# Holo-[acyl-carrier-protein] synthase: an antibody Fv, mutation by mutation

The target is Holo-[acyl-carrier-protein] synthase, possibly only one domain of it.

Target: MIVGLGTDIVEIERIEQKVPQAGDHEALAKCRLAKRVLTESEMAIFVASSKPGRYLAKRFAAKEAAAKALGTGIGRGVSFQHIEISNDANGAPQVNFSGGAAERLALLSGVRGHLSIADEKHYATATVILES

Starting binder, VH and VL, numbered sequentially along each chain: VH: EVQLLESGGGLVQPGGSLRLSCAASGFTFSNNQMSWVRQAPGKGLEWVSTINSSAIFTYDAESVKGRFTISRDNSKNTLYLQMNSLRAEDTAVYYCAKNTLASIGNKKIRIIDPWGQGTLVTVSS VL: QSALTQPRSVSGSPGQSVTISCTGTRSDFGDKSFISWYQQHPGKAPKVIIYDVSKRPSGVPDRFSGSKSGNTASLTISGLQAEDEADYYCSAFTLSKMLFGGGTKVTVL

The predicted pose of the binder on its target:
Amino acid sequence: MIVGLGTDIVEIERIEQKVPQAGDHEALAKCRLAKRVLTESEMAIFVASSKPGRYLAKRFAAKEAAAKALGTGIGRGVSFQHIEISNDANGAPQVNFSGGAAERLALLSGVRGHLSIADEKHYATATVILES
Amino acid sequence: EVQLLESGGGLVQPGGSLRLSCAASGFTFSNNQMSWVRQAPGKGLEWVSTINSSAIFTYDAESVKGRFTISRDNSKNTLYLQMNSLRAEDTAVYYCAKNTLASIGNKKIRIIDPWGQGTLVTVSS
Amino acid sequence: QSALTQPRSVSGSPGQSVTISCTGTRSDFGDKSFISWYQQHPGKAPKVIIYDVSKRPSGVPDRFSGSKSGNTASLTISGLQAEDEADYYCSAFTLSKMLFGGGTKVTVL
Repeated sequence: MIVGLGTDIVEIERIEQKVPQAGDHEALAKCRLAKRVLTESEMAIFVASSKPGRYLAKRFAAKEAAAKALGTGIGRGVSFQHIEISNDANGAPQVNFSGGAAERLALLSGVRGHLSIADEKHYATATVILES
Repeated sequence: EVQLLESGGGLVQPGGSLRLSCAASGFTFSNNQMSWVRQAPGKGLEWVSTINSSAIFTYDAESVKGRFTISRDNSKNTLYLQMNSLRAEDTAVYYCAKNTLASIGNKKIRIIDPWGQGTLVTVSS
Repeated sequence: QSALTQPRSVSGSPGQSVTISCTGTRSDFGDKSFISWYQQHPGKAPKVIIYDVSKRPSGVPDRFSGSKSGNTASLTISGLQAEDEADYYCSAFTLSKMLFGGGTKVTVL
């Protein structure tokens, strides 16, 4: 049973304007937007990325979509740090919940989330479906 | 590195009150639910109360409902248990425990670890 | 009081296997329940040895295993060692409450 659905779209250039140049590992590690949005494991990937701004834009869209699917958006006990995007053995994106996000998922009787990310030159979009 | 340290136990007369504290370190306190579990001398474990990560929801065992109030201060990484109208059967070691809930891929995870070393509450005249 | 049912004691010789049962109601062991096992040595705090029915935390030896069938969870200790002599508690956590079994004393002969 579907217990939640969320989508988000992000203009990549608006994110990229806030992100230091690829390869500048020290500046990337200090990026305020990245520190707010990314978990520790995601931050390591971001710092090493050849396209850190695009990485961050996709994660931002994915986490916003996940929070909308939970019915709260970011806020009301749900933060970006409670939502982590990883990849399964086939390379497909996977959404993981902790903290207030995991609590909210449990209140919905949800057991798993499904995530799809798409991007074009200027935009990233993400869709999350929560399933019981 | 994860540490939970209970304090505030002691001897109290029936009908009295105590406030227990649990100082947490080594993890993101605000990302976790927290629980109190007690153990009367020579007896088994008994759940007392649970509070969610944001302190919006609390859950109490029937034996303590209306008398005990769990709370937390996420800015101080501290869990509390206010115990009122204490009875002899409330005599126990009270443990604080970290209560982690997560959904990773298609798997739900709940792990209650670590536990503190406990603080003794004795209710006796 | 709703409690999970465990045997009071089990015993085995070093190197043998012992199994501790934990029986609850259907509601105690439903799809939303989290089942775990705790080890407690005398005078010490409980320590989780199995969570989510069958998973071991880091540092717990692989001779500890957990399973569930219907409304019964099981903890098996294979290759029993003297240090395994302790009290063992099963637990079920559901939406709003946490249940413990009465505890099982494991004696190593």

Every structure here was computed, not measured, and so was every outcome: when I say a mutation helped or hurt binding, that is a prediction.

## VH S53T and VH S103R

S53 sat in CDR-H2 and S103 in CDR-H3. The first mutation kept a hydroxyl and added a methyl; the second replaced a small polar side chain with a long, positively charged one. The starting binder, our first template, had no trustworthy placement on the target, so what either serine touched was unknown.

With S53T and S103R installed, the binder was predicted to prove inferior, so the template stayed as it was. The mutant had no dependable pose either. The contacts can't explain the result, and the two mutations can't be separated.

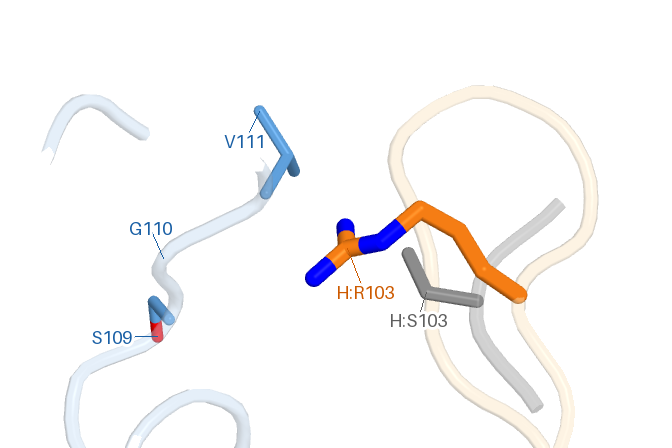
Close-up of VH S103R, with the old side chain in gray, the new one in orange and target residues S109, G110 and V111 in blue; the old binder is laid onto the new pose. Dashes in these pictures mark polar contacts in a single prediction; some don't hold up in repeat predictions, and the text doesn't count them.

## VH Q33K and VH N106D

Q33 was in CDR-H1 and N106 in CDR-H3. Q33K swapped a neutral polar side chain for a positive one, while N106D swapped a neutral amide for a negative acid. The template's contacts at both positions were still unknown.

In this model, the pair appeared to leave the binder worse at binding the target, and the template was kept. No reliable contacts emerged for K33 or D106. Both mutations changed the charge, but nothing in the model shows which one mattered, or why.

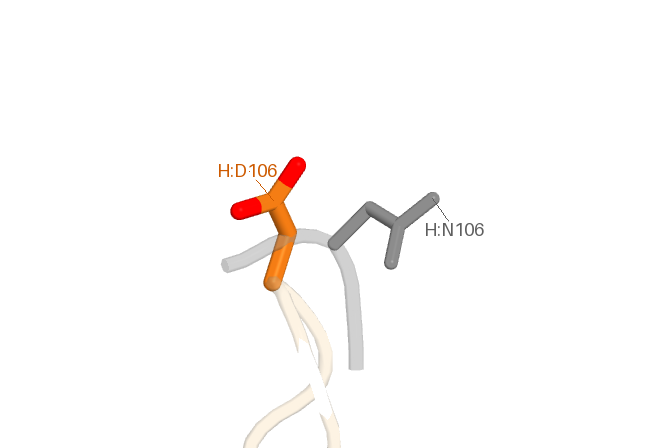
Close-up of VH N106D, the old binder laid onto the new pose, with no target residue close enough to be drawn.

## VH N52K

This was a single mutation in CDR-H2, trading a short, neutral amide for a longer, positively charged side chain. N52 had no dependable contacts to report in the template.

Following N52K, the binder was predicted to bind the target more weakly, and the template didn't change. K52 had no well-defined placement. With neither version settled on the target, there is no contact-based reason to offer.

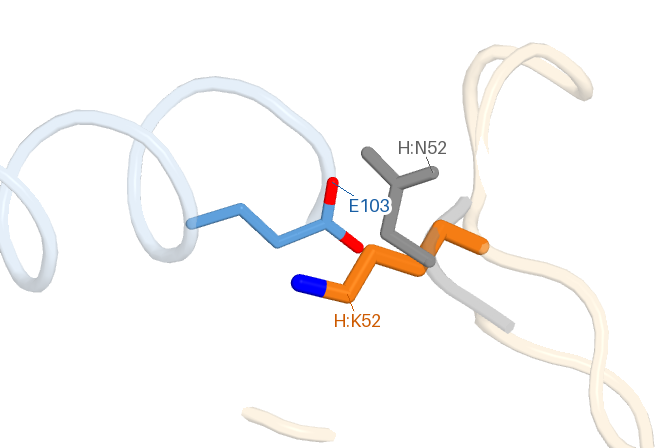
Close-up of VH N52K, with target residue E103 drawn.

## VH L101I and VL I35V

L101 was in CDR-H3 and I35 in CDR-L1. Both mutations were conservative: leucine to its branched isomer, and isoleucine to the slightly smaller valine. Neither original residue had a contact that could be trusted.

Think of the pair as a predicted upgrade to binding. This mutant became the new template, and its pose was now clear enough to read. VH I101 packed against the target's A102, while VL V35 made no lasting contact with the target. A greasy side chain against an alanine is sensible chemistry, so I101 may have helped, but the two mutations were never tested apart.

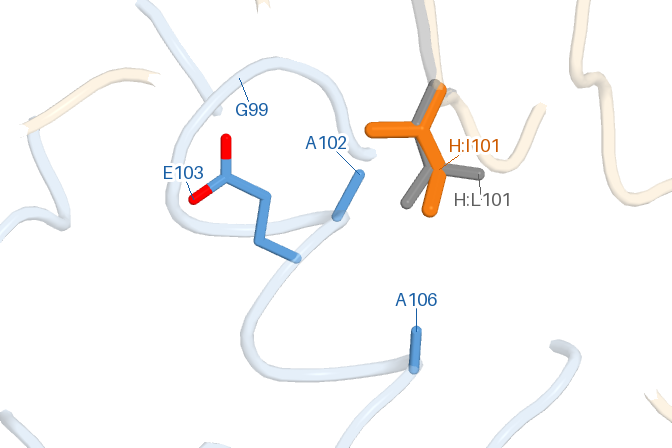
Close-up of VH L101I, with target residues G99, A102, E103 and A106 drawn.

## VH N52R and VH I104S

In the new template, N52 in CDR-H2 hydrogen-bonded to the target's E103, and I104 in CDR-H3 packed on the target's N96. N52R brought in a long, positive side chain; I104S replaced a bulky hydrophobic one with a small polar one.

With both installed, the binder was predicted to prove far inferior, and the template was retained. The mutant no longer had a dependable pose, so neither old contact could be counted on. Arginine's charge is opposite to that of E103, yet that attraction evidently wasn't enough to rescue the pair. Serine also offers much less surface for packing than isoleucine, which may have contributed.

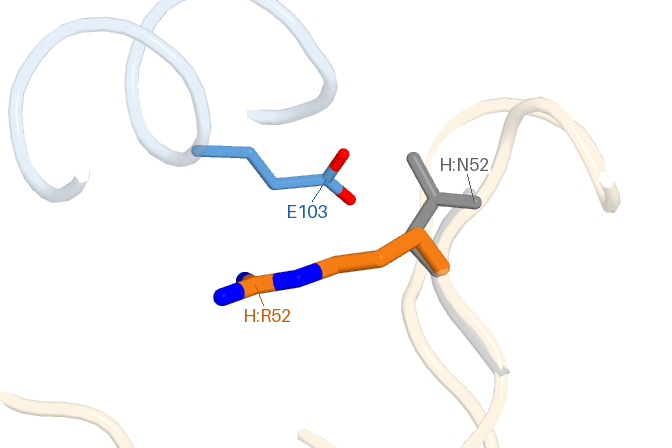
Close-up of VH N52R, the variant laid onto the earlier design's pose, with target residue E103 drawn.

## VH S103K and VH I104Y

These were neighbours in CDR-H3. S103 paired backbone to backbone with the target's F97, packed on that same residue, and used its side chain to hydrogen-bond to the backbone of V111. I104 packed on N96. The mutations put a long positive chain at 103 and a large aromatic ring at 104.

In this model, the pair appeared to leave the binder much worse at binding the target, and the template stood. Neither K103 nor Y104 had a reliable placement. A likely reason is size: both new side chains were larger than the ones they replaced, in a stretch that had been close to the target. The share owed to each is unknown.

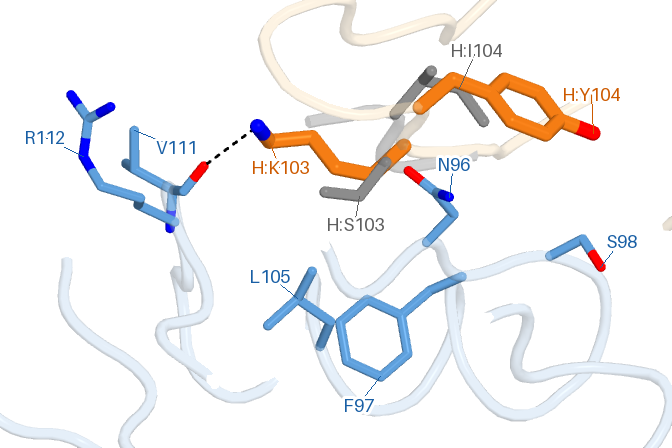
Close-up of VH S103K and I104Y, with target residues N96, F97, S98, L105, V111 and R112 drawn.

## VH A102K

VH A102, also in CDR-H3, made only light contact with the target's F97, S98 and A102 (an alanine with the same number, on the other protein). Lysine added length and a positive charge.

Following A102K, the binder was predicted to bind the target far more weakly, so the template was unchanged. The mutant's pose could not be relied on. The likely reason is that a long, charged chain did not suit a spot where a methyl group had been lying close to the target.

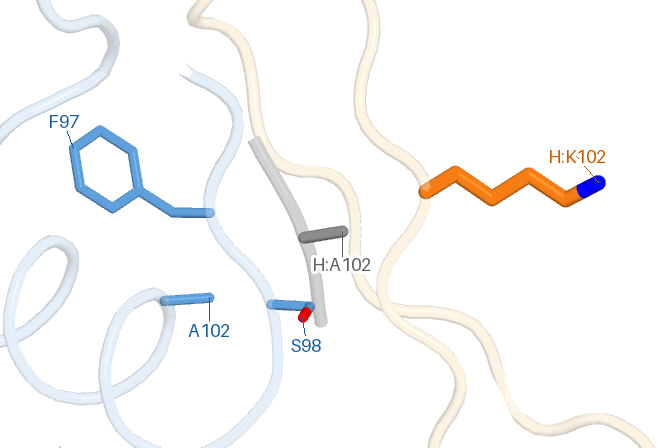
Close-up of VH A102K, the variant laid onto the earlier design's pose, with target residues F97, S98 and A102 drawn.

## VH A102I and VH G105A

Here A102, with its light touches on F97, S98 and the target's A102, became a bulkier hydrophobic residue. G105, further along CDR-H3, gained a methyl group; its backbone had been hydrogen-bonding to the target's N96.

Think of this pair as a large predicted downgrade to binding. The template was kept, and the mutant had no trustworthy contacts at either position. Added bulk is the plausible common factor, since both side chains grew, but the result doesn't say which change did the damage.

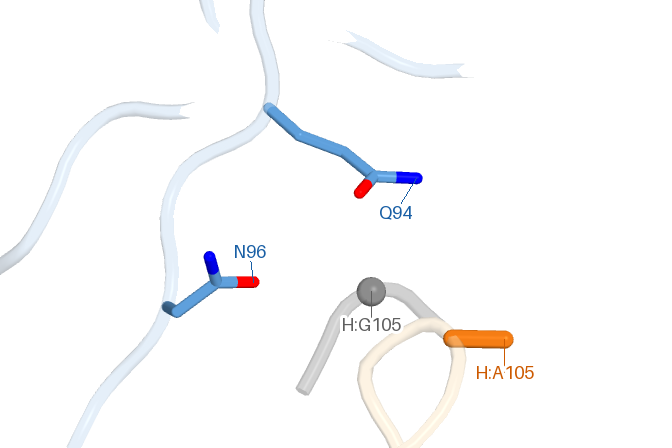
Close-up of VH G105A, the variant laid onto the earlier design's pose, with target residues Q94 and N96 drawn.

## VH S53G

S53 in CDR-H2 was hydrogen-bonded to the target's E103 twice over, through its backbone and through its side chain. Glycine kept a backbone but had no side chain to offer.

With S53G installed, the binder was predicted to prove inferior, and the template remained in place. The interface was no longer well defined. The side-chain bond to E103 could not form without the hydroxyl, and that is the simplest explanation for the loss.

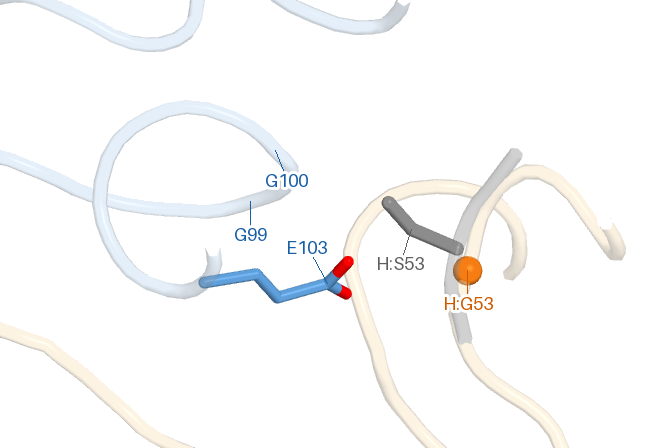
Close-up of VH S53G, with target residues G99, G100 and E103 drawn.

## VH A102G

This took VH A102 in the other direction, removing its methyl group instead of enlarging it. The starting contacts were the same light ones with F97, S98 and the target's A102.

In this model, A102G appeared to leave the binder much worse at binding the target. The template was not replaced. G102 had no dependable placement. Glycine gives up the small hydrophobic contact and makes the backbone more flexible; either could have unsettled the loop.

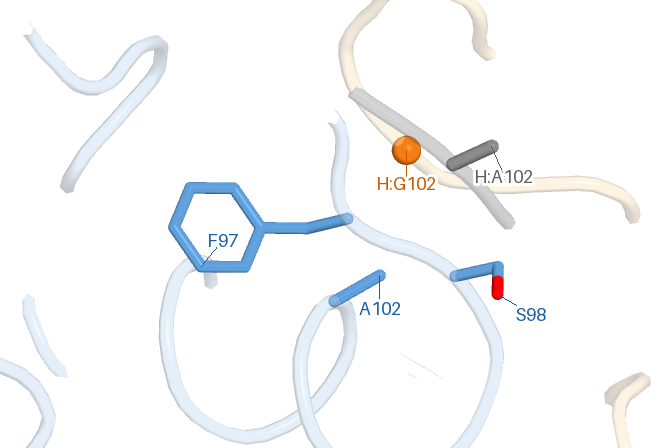
Close-up of VH A102G, with target residues F97, S98 and A102 drawn.

## VH A102W

The same VH alanine, with the same light contacts, was next changed to tryptophan, the largest side chain available and an aromatic one.

Following A102W, the binder was predicted to bind the target far more weakly, and the template carried on unaltered. Again the pose was not reliable. The probable reason is bulk: the space that held a methyl group was unlikely to accept a double ring without the loop moving.

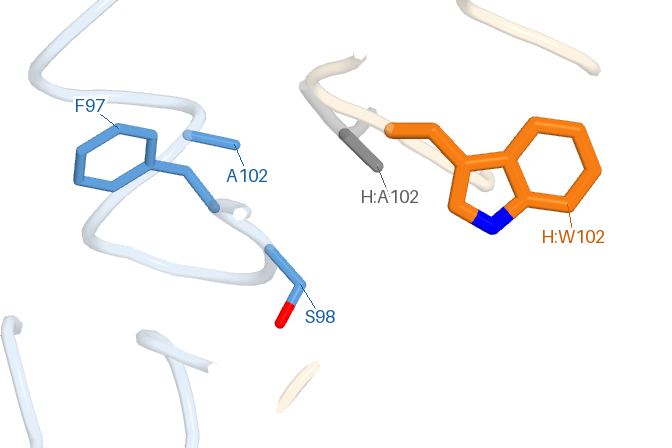
Close-up of VH A102W, the variant laid onto the earlier design's pose, with target residues F97, S98 and A102 drawn.

## VH A102I and VH G105Q

A102I returned, this time with glutamine at 105. In the template, A102 lightly touched F97, S98 and the target's A102, and the backbone of G105 hydrogen-bonded to N96. Glutamine added a long polar side chain where there had been none.

Think of this pair as another large predicted downgrade to binding. The template held, and neither I102 nor Q105 had contacts worth trusting. Extra size at both positions is again the likeliest trouble, with the blame still shared.

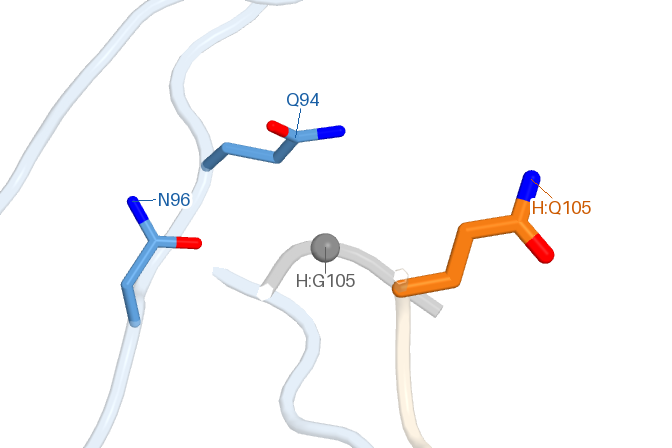
Close-up of VH G105Q, the variant laid onto the earlier design's pose, with target residues Q94 and N96 drawn.

## VH K108R

K108 lay late in CDR-H3 and packed on the target's V111. Arginine kept the positive charge but brought a larger, differently shaped head group.

With K108R installed, the binder was predicted to prove superior, and it became the new template. Oddly, R108 made no lasting contact with the target, so the old packing on V111 was not even preserved. The contacts don't explain the gain.

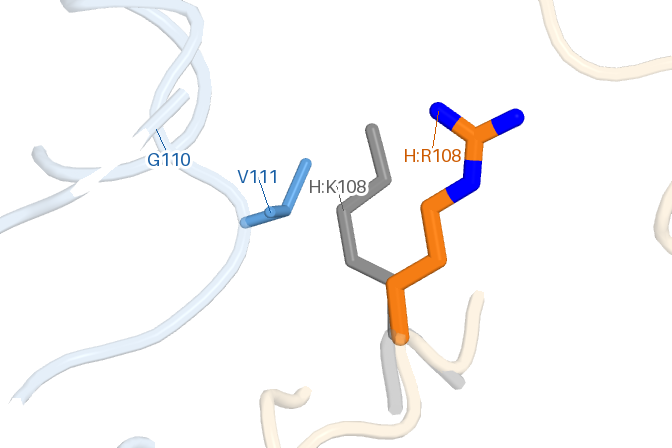
Close-up of VH K108R, with target residues G110 and V111 drawn.

## VH S54G and VH N106G

S54 in CDR-H2 only grazed the target's G77, while N106 in CDR-H3 packed on R112. Both mutations removed the side chain entirely.

In this model, the pair appeared to leave the binder much better at binding the target, and this mutant became the template. G54 had no steady contact, but the backbone of G106 now hydrogen-bonded to R112. Elsewhere, VH N31 paired backbone to backbone with G99, and the side chain of VL K32 hydrogen-bonded to the backbone of L107. Losing the side chain at 106 may have let the loop sit closer to R112, though the two glycines were never tested apart.

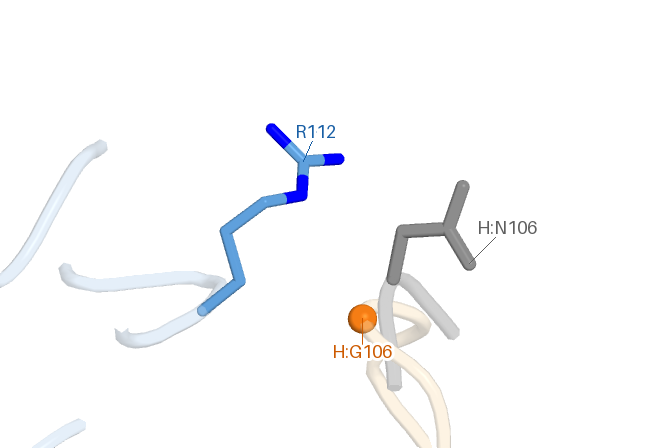
Close-up of VH N106G, with target residue R112 drawn.

## VH S103W

In the template, S103 still paired its backbone with that of F97, packed on F97, and hydrogen-bonded through its side chain to the backbone of V111. Tryptophan offered a far larger aromatic surface.

Following S103W, the binder was predicted to bind the target far more weakly, and the template was kept. W103 held on to all those contacts and also packed on A102, L105, A106 and V111 of the target. But the G106 bond to R112 and the VL K32 bond to L107 both disappeared. The bulky ring probably gained its packing by pushing neighbouring parts of the binder out of place.

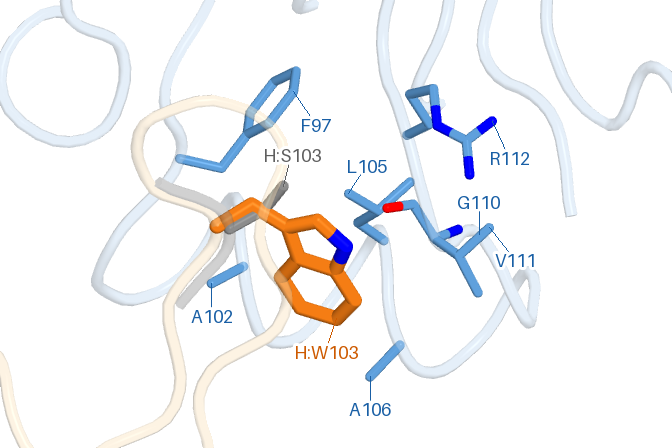
Close-up of VH S103W, with target residues F97, A102, L105, A106, G110, V111 and R112 drawn.

## VH S103T and VH I104M

S103 had the F97 and V111 contacts just described, and I104 packed on N96. Threonine kept the hydroxyl and added a methyl; methionine swapped a branched hydrophobic side chain for a longer, flexible one.

Think of this pair as a large predicted downgrade to binding, which left the template standing. T103 kept the backbone pairing with F97, but its side chain now bonded to the backbone of F97 instead of V111, and the packing on F97 was gone. M104 still packed on N96. The VL K32 bond to L107 was lost too. The redirected hydroxyl at 103 is a reasonable suspect, but I104M can't be cleared.

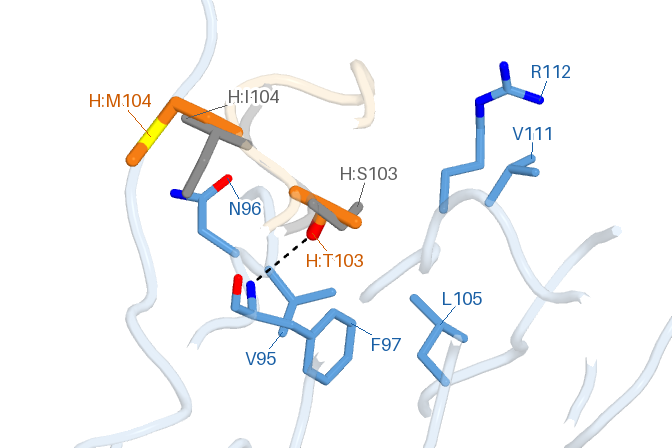
Close-up of VH S103T and I104M, with target residues V95, N96, F97, L105, V111 and R112 drawn.

## VH R108Y

R108 in CDR-H3 only brushed V111 in the template. Tyrosine exchanged its positive charge for an aromatic ring.

With R108Y installed, the binder was predicted to prove inferior, so the template was not displaced. Y108 did pack on V111, but VL K32 lost its bond to the backbone of L107, and VL L95 no longer packed on A106. The likely reading is that the ring's local gain cost more on the VL side than it returned.

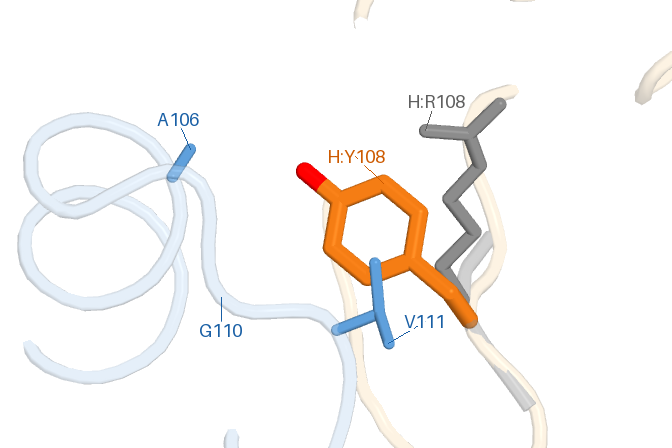
Close-up of VH R108Y, with target residues A106, G110 and V111 drawn.

## The best design

The overall best was the S54G and N106G mutant, predicted to bind far better than the starting binder. It carried L101I, K108R, S54G and N106G in VH, and I35V in VL.

Best binder, VH and VL: VH: EVQLLESGGGLVQPGGSLRLSCAASGFTFSNNQMSWVRQAPGKGLEWVSTINSGAIFTYDAESVKGRFTISRDNSKNTLYLQMNSLRAEDTAVYYCAKNTIASIGGKRIRIIDPWGQGTLVTVSS VL: QSALTQPRSVSGSPGQSVTISCTGTRSDFGDKSFVSWYQQHPGKAPKVIIYDVSKRPSGVPDRFSGSKSGNTASLTISGLQAEDEADYYCSAFTLSKMLFGGGTKVTVL

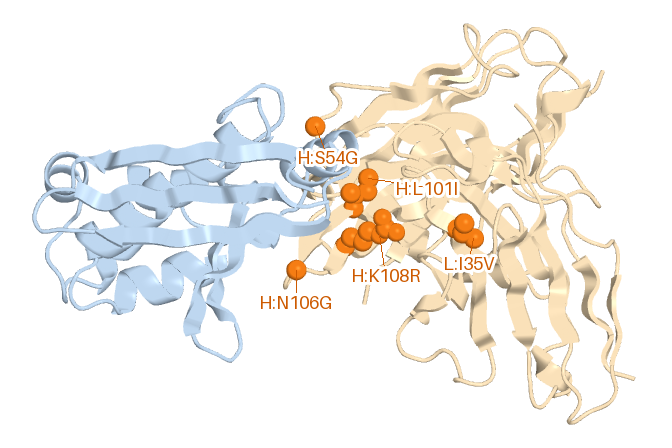
The whole final complex, with the target in pale blue, the binder in pale orange, and the side chains that differ from the start as orange spheres.

## What this target wants from a binder

The predictions favor a CDR-H3 that lies close to the target with small residues at key points. VH S103 is central: its backbone pairs with F97, and its small hydroxyl side chain reaches the backbone of V111. Tryptophan failed there on its own, even with more packing; lysine, arginine and threonine failed only alongside other mutations. VH A102 should stay alanine: glycine, lysine and tryptophan each did badly alone, and isoleucine did badly in both pairs.

Glycine looks best at VH 105 and 106, where the backbone bonds to N96 and R112. That advice is softer, because every change at those positions came with another mutation. A medium-sized hydrophobic residue suits VH 101, against the target's A102 and E103, and VH 104, against N96, although neither was tested alone.

Around the acidic E103, the predictions favor short polar side chains in CDR-H2. VH N52 and S53 both hydrogen-bond to it, and removing the S53 side chain hurt. Don't assume a positive charge will do better: N52K was worse alone, and N52R was far worse in a pair. VH Q33 also packs on E103.

On the VL side, keep K32 for the backbone of L107 and L95 for packing on A106 and L107. Neither was mutated, but the K32 bond vanished in all three mutants made from the final template, and each was predicted to be worse. At VH 108, arginine was favored over lysine and tyrosine, for reasons the contacts don't show. The broader caution is to avoid buying one large new contact at the price of several small ones.